# Fitting a nanobody to a small secreted fungal protein

A tyrosine sits on a loop of a small secreted protein from Sordariomycetes, beside a surface of strands that carry serines, threonines and more aromatic rings. This patch is the target site for a series of nanobody variants.

The target sequence: MKFTTSLFALAAATGAVAAPSTPLEAVSMMVATPMWTIESMQRTCDKPDTTCTWNFKINTGSGAATACKYVVKASKNASQANGGPVKCGTFTVTSGWSGQFGPDNGFTTLSVVSNKKQIVYPSYTDKQVSGGKVVKPDQKYAPASLP

The starting nanobody: QVQLVESGGGLVQPGGSLRLSCAASGFTFATAVDYGMGWFRQAPGQGLEAVAAIFLDGPQTYYADSVKGRFTISRDNSKNTLYLQMNSLRAEDTAVYYCAAKKLSHGSPGDDYDYWGQGTLVTVSS

Modelled complex:
């Protein structure tokens, strides 16, 4: 397609090359994979930090959002513990905490997989969820397909 | 095959700036939403330190305290390239800097990175 396109596009008063394709039609607007929204994320930990509860809703853009109560327990430092798997309706949830940037910059990454093998990886810093505050605004994620 | 190639290292005076680049191949940033990428560094005689990370499913970024406010991680999806803008450089920023990528997984989203570049040397010296 290398050399003829520019010349014929400019001379497009003639028949077969002049078919106007509008830029919008030539740019196929691929239907984007619907974004999932993790709604009203809130983490509440008990005083000894042995149980942390993550409450949120999973909104895939199809049907009603699924409420999830996801509990992580550890003998100590549950706010820094890995968790799951836990079922939330048709979804399975796991999580891992990362201290790779030091203890004051911890963050948790969840995996939320549907029964249709779609998955998102919501992530939240310790500071975002500290004190049991609800994360605002709700965070959105593009799902990936599992094999 | 995933490959990561760093560039942009060099010698710079304290207070100066550098921009590191990491050209990625074997996956496309715009479609590989299940990848995380990061910058790591290793100073002489020291272990590997995580510097910054970005997840390709959104604009989320993470930094070590030692670089917050001075360094900025970013990406250009059209060039399939990760960047580290380093400002207000200090002697303690002297290190070999590595670009790394991980594919996020179900069940165990750990800290291990699967793919590494060759490294680029940054020397901050008067």

Every structure and binding effect here is computed, and none is measured. Each candidate mutates the parent sequence, meaning the best nanobody so far, and is compared with it. Residues are numbered sequentially along each chain, without an antibody numbering scheme.

## 1. What do L104V and D111H do together?

The modelled interaction gets much weaker. In the parent's CDR3, L104 rests against target Y121 and hydrogen-bonds to it through the backbone, while D111 hydrogen-bonds to target S98. The candidate cannot be placed reliably on the target, and neither mutation can be blamed individually.

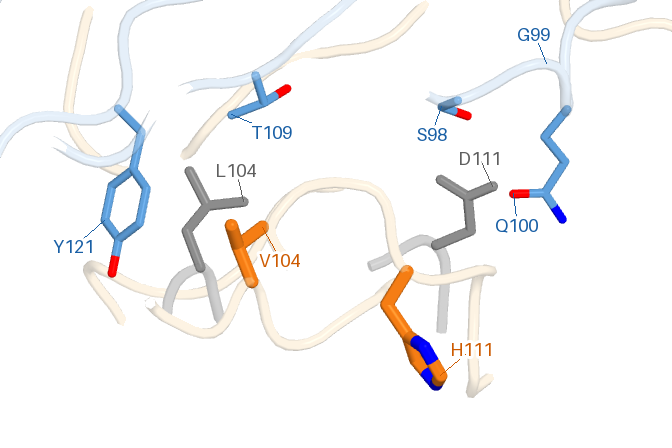
L104V and D111H near target S98, Q100 and Y121, with old side chains in gray, new ones in orange and target residues in blue. These views use one predicted model apiece and draw its polar contacts as dashes; the text counts only contacts that most of the models share.

## 2. How does S105N fare alongside Y113M?

This CDR3 pair also weakens the modelled interaction greatly, leaving no dependable binding arrangement. Originally, S105 only grazes target S111 and Y121, and Y113 only grazes target Q100. Such light contacts do not explain so large a loss.

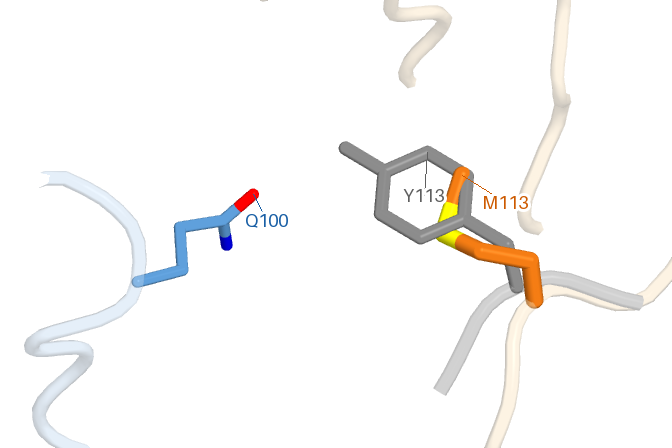
Y113M beside target Q100, with the candidate laid onto the parent's pose.

## 3. What happens with H106P?

The modelled interaction gets stronger, and H106P enters the parent sequence. The CDR3 histidine hydrogen-bonds to target S111 and lies against V113 and I119. Proline bonds to S111 through its backbone and meets target I119 and L146.

The nanobody also shifts, bringing its D34 against target Y121 and its P109 against target T94 and L110. Proline restricts backbone rotation, so it may hold the loop in a shape that suits these strands.

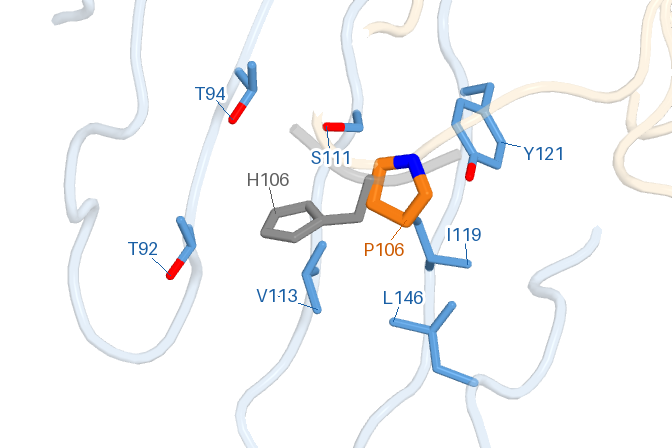
H106P among target T94, S111, V113, I119 and L146.

## 4. What comes of combining V33P and P109L?

Together they strengthen the modelled interaction, and both are carried forward. In CDR1, V33 touches target A144, whereas proline reaches A142 as well. In CDR3, leucine at 109 keeps the old proline's contacts with target T94, S95, T109 and Y121 but gives up L110 and S111.

The nanobody moves again: its D111 gains a hydrogen bond to target S98, and its P106 backbone bond switches from target S111 to T94. Either mutation, or both, could be responsible for the gain.

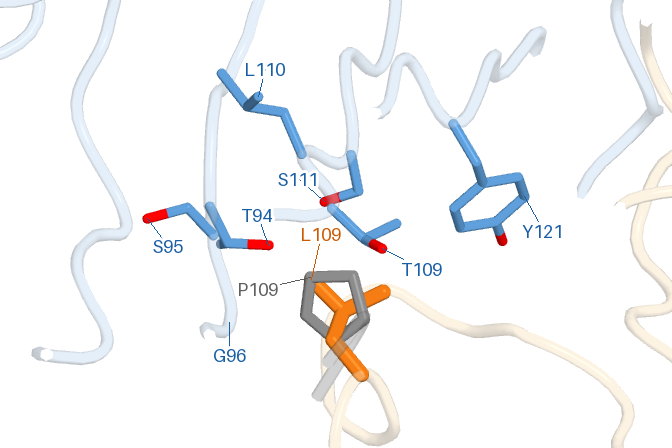
P109L with target T94, S95, T109 and Y121.

## 5. Does P106N suit CDR3?

No, the modelled interaction gets weaker. Proline has a backbone bond to target T94 and a nonpolar contact with target I119, while asparagine finds no lasting partner. Binder L109 also loses target T94. A more flexible, polar residue may let this stretch drift off the surface.

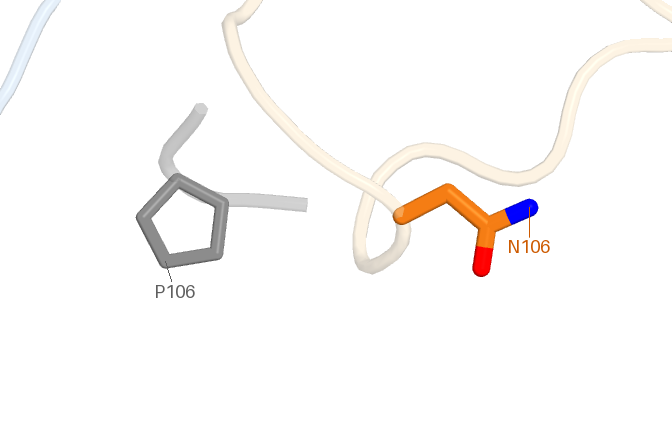
P106N, with the parent laid onto the new pose and no target residue close enough to draw.

## 6. What about P106Y?

Tyrosine weakens the modelled interaction too. It retains proline's links to target T94 and I119 and adds target L146, although binder L109 again parts from T94. The extra contact may be a poor trade for proline's backbone constraint.

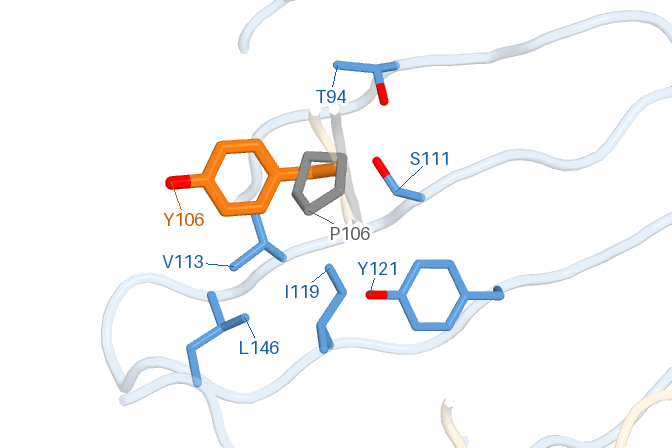
P106Y near target T94, I119 and L146.

## 7. What does L104D change?

The modelled interaction becomes far weaker, and the candidate has no trustworthy position on the target. Leucine lays a nonpolar side chain against target Y121, alongside its backbone bond. Aspartate is charged and costly to remove from water, which probably makes it a poor partner for that ring.

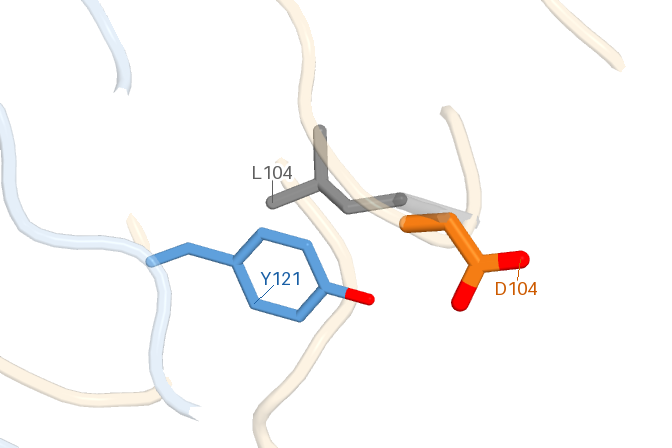
L104D beside target Y121, with the candidate laid onto the parent's pose.

## 8. How does L104V do alone?

It gives a weaker modelled interaction. Valine preserves both the backbone bond and the packing with target Y121. Elsewhere, binder P106 gains target S111 and binder F55 loses target T109. Leucine's longer reach may simply fit better.

The drop is smaller than in the first candidate, hinting that D111H contributes there, although the parent sequences differ.

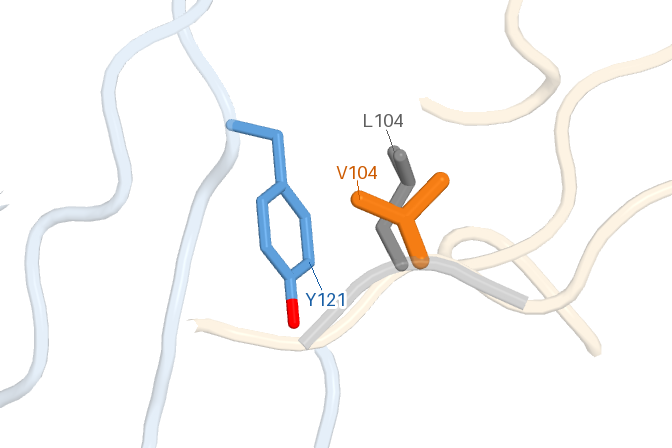
L104V next to target Y121.

## 9. What follows from the charge reversal D34K?

The modelled interaction weakens. In CDR1, aspartate sits against target A144, which lysine hardly reaches. Neighbouring P33 loses target A142 and A144, and binder F55 loses target S123, though binder D57 gains target Y121. Since alanine is uncharged, a disturbed loop seems a likelier cause than a lost charge pair with the target.

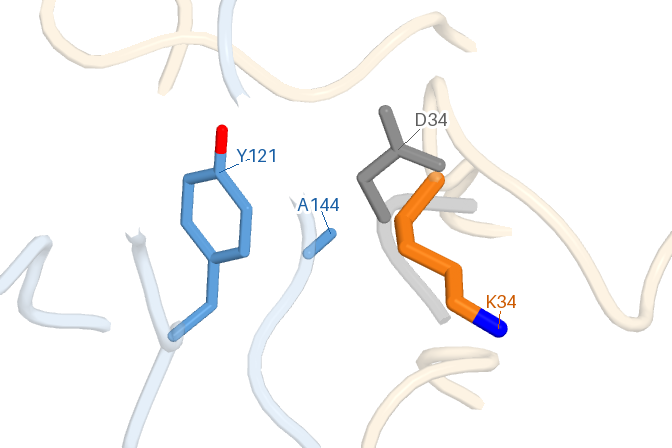
D34K with target Y121 and A144.

## 10. Can P106L stand in for the proline?

With leucine, the modelled interaction is weaker. Contact with target I119 survives, but the backbone bond to target T94 disappears, as does binder L109's contact with that threonine. Proline has now outranked histidine, asparagine, tyrosine and leucine, suggesting that backbone shape matters here beyond nonpolar character.

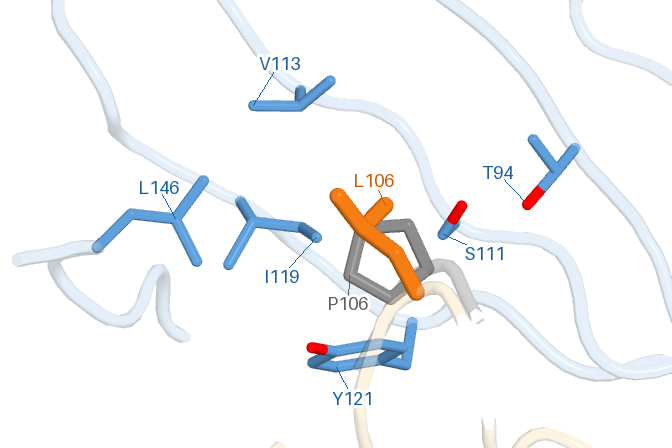
P106L among target T94, V113, I119 and L146.

## 11. What is the effect of L109S?

A weaker modelled interaction results. Leucine spans target T94, S95, T109 and Y121, while the small, polar serine touches only target G96. CDR3 forms new backbone bonds to target Q100, S111 and Y121 but loses the one to T94. The new bonds apparently cannot replace leucine's broad coverage.

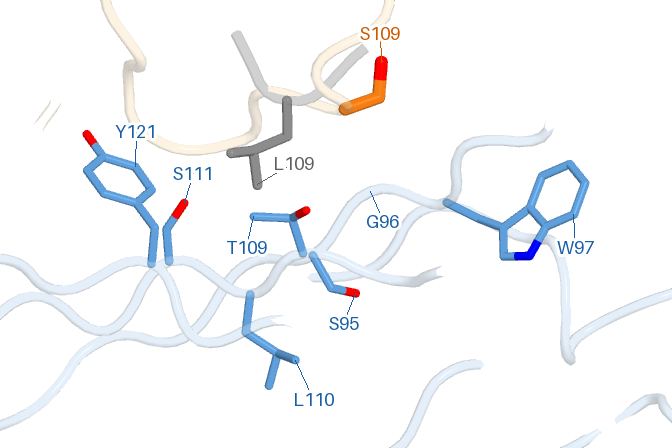
L109S with target S95, G96, T109 and Y121.

## 12. How does Y62H compare?

The modelled interaction is about the same, so the parent sequence keeps Y62. This CDR2 tyrosine nestles against target F101, F107 and T125 and hydrogen-bonds to S123. Histidine holds only the two phenylalanines. Those ring contacts may be the main requirement, or gains elsewhere may compensate, such as a backbone bond from binder Y63 to target N105.

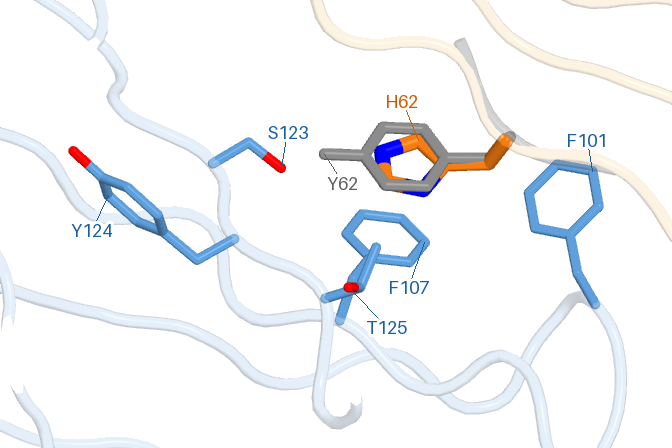
Y62H near target F101, F107, S123 and T125.

## 13. What happens when D57G removes a side chain?

The modelled interaction grows stronger, and D57G joins the parent sequence. The CDR2 aspartate hydrogen-bonds to the backbone of target Y121 and leans on target Y141. Glycine gives up both, keeping only the bond between its own backbone and that of target A142.

Meanwhile, binder P59 settles against target Y141 and binder D34 against target Y121. Glycine's small size and backbone freedom may let the surrounding residues fit more closely.

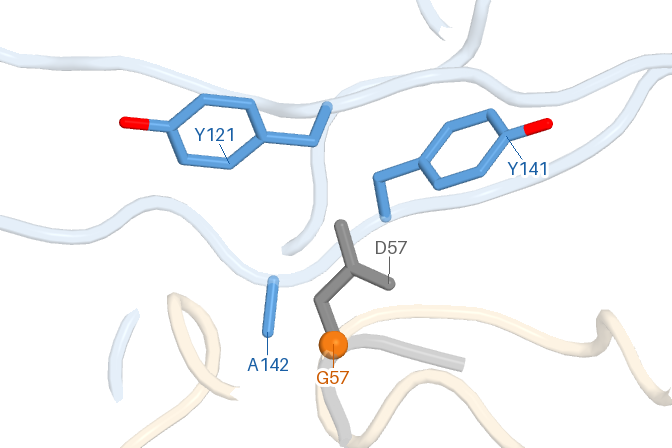
D57G beside target Y121, Y141 and A142.

## 14. And when G36R adds one?

This strengthens the modelled interaction, so G36R is kept. The CDR1 glycine has no consistent contact, and arginine merely brushes target F107 and T109. Binder Q60 gains a hydrogen bond to target S123, while target Q100 loses its packing with binder F40 and a backbone bond with binder D111. The benefit may be indirect, as the contacts do not clearly account for it.

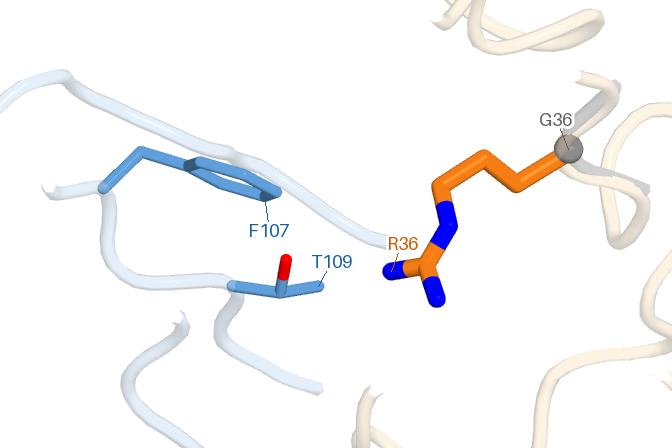
G36R near target F107 and T109.

## 15. Does D112N make a difference?

The modelled interaction is essentially unchanged, and D112 stays. Neither aspartate nor asparagine maintains contact with the target from this CDR3 position, so its charge appears to matter little.

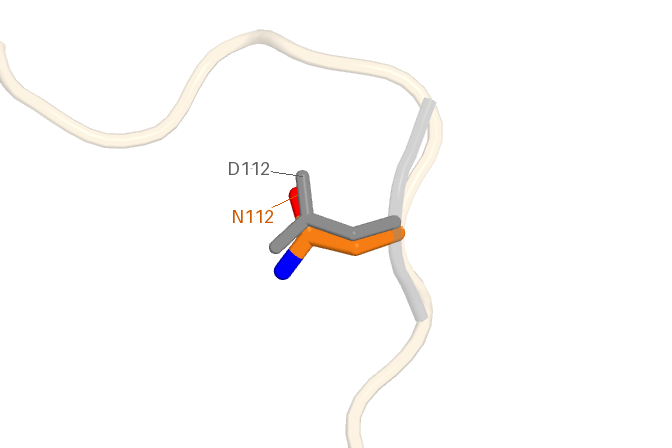
D112N, with no target residue close enough to draw.

## 16. Where does R36M lead?

It leaves the modelled interaction roughly level, and the parent sequence retains R36. Arginine skims target F107 and T109, while methionine skims target Q100 and F107. Their similar showing suggests that a long side chain counts for more here than a positive charge.

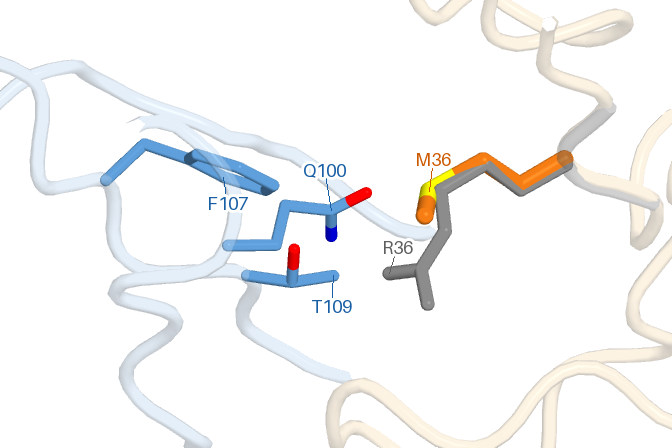
R36M with target Q100, F107 and T109.

## What this target wants from a binder

The best design in the series carries V33P, G36R, D57G, H106P and P109L. Its modelled interaction is much stronger than the starting nanobody's, and its interface is confidently predicted.

Its sequence: QVQLVESGGGLVQPGGSLRLSCAASGFTFATAPDYRMGWFRQAPGQGLEAVAAIFLGGPQTYYADSVKGRFTISRDNSKNTLYLQMNSLRAEDTAVYYCAAKKLSPGSLGDDYDYWGQGTLVTVSS

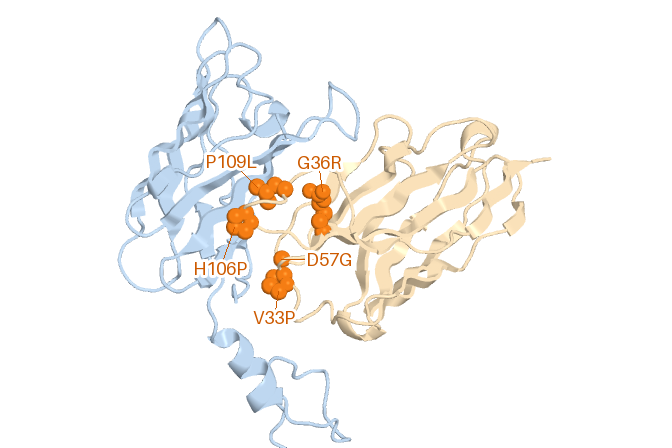
The whole final complex, with the target in pale blue, the binder in pale orange and side chains that differ from the start as orange spheres.

The predictions favor nonpolar CDR3 residues around target Y121 and the nearby strands: leucine at 104 against the ring, proline at 106 by target T94 and I119, and leucine at 109 reaching from target S95 to Y121. Binder D111 adds a hydrogen bond to target S98, though its contribution is never tested alone.

In CDR2, they favor a ring at 62, either tyrosine or histidine, against target F101 and F107, a patch also covered by binder A50, A53 and F55. Glycine is preferred to aspartate at 57, with binder P59 and Q60 meeting target Y141. In CDR1, P33 and D34 cover the target loop around A144, and position 36 does well with a long side chain, charged or not.

The changes to avoid, according to the predictions, are shortening or charging L104, replacing P106, shrinking L109 to serine and putting lysine at 34. The pairs L104V with D111H and S105N with Y113M are strongly disfavored, the latter even though both positions have little direct contact with the target.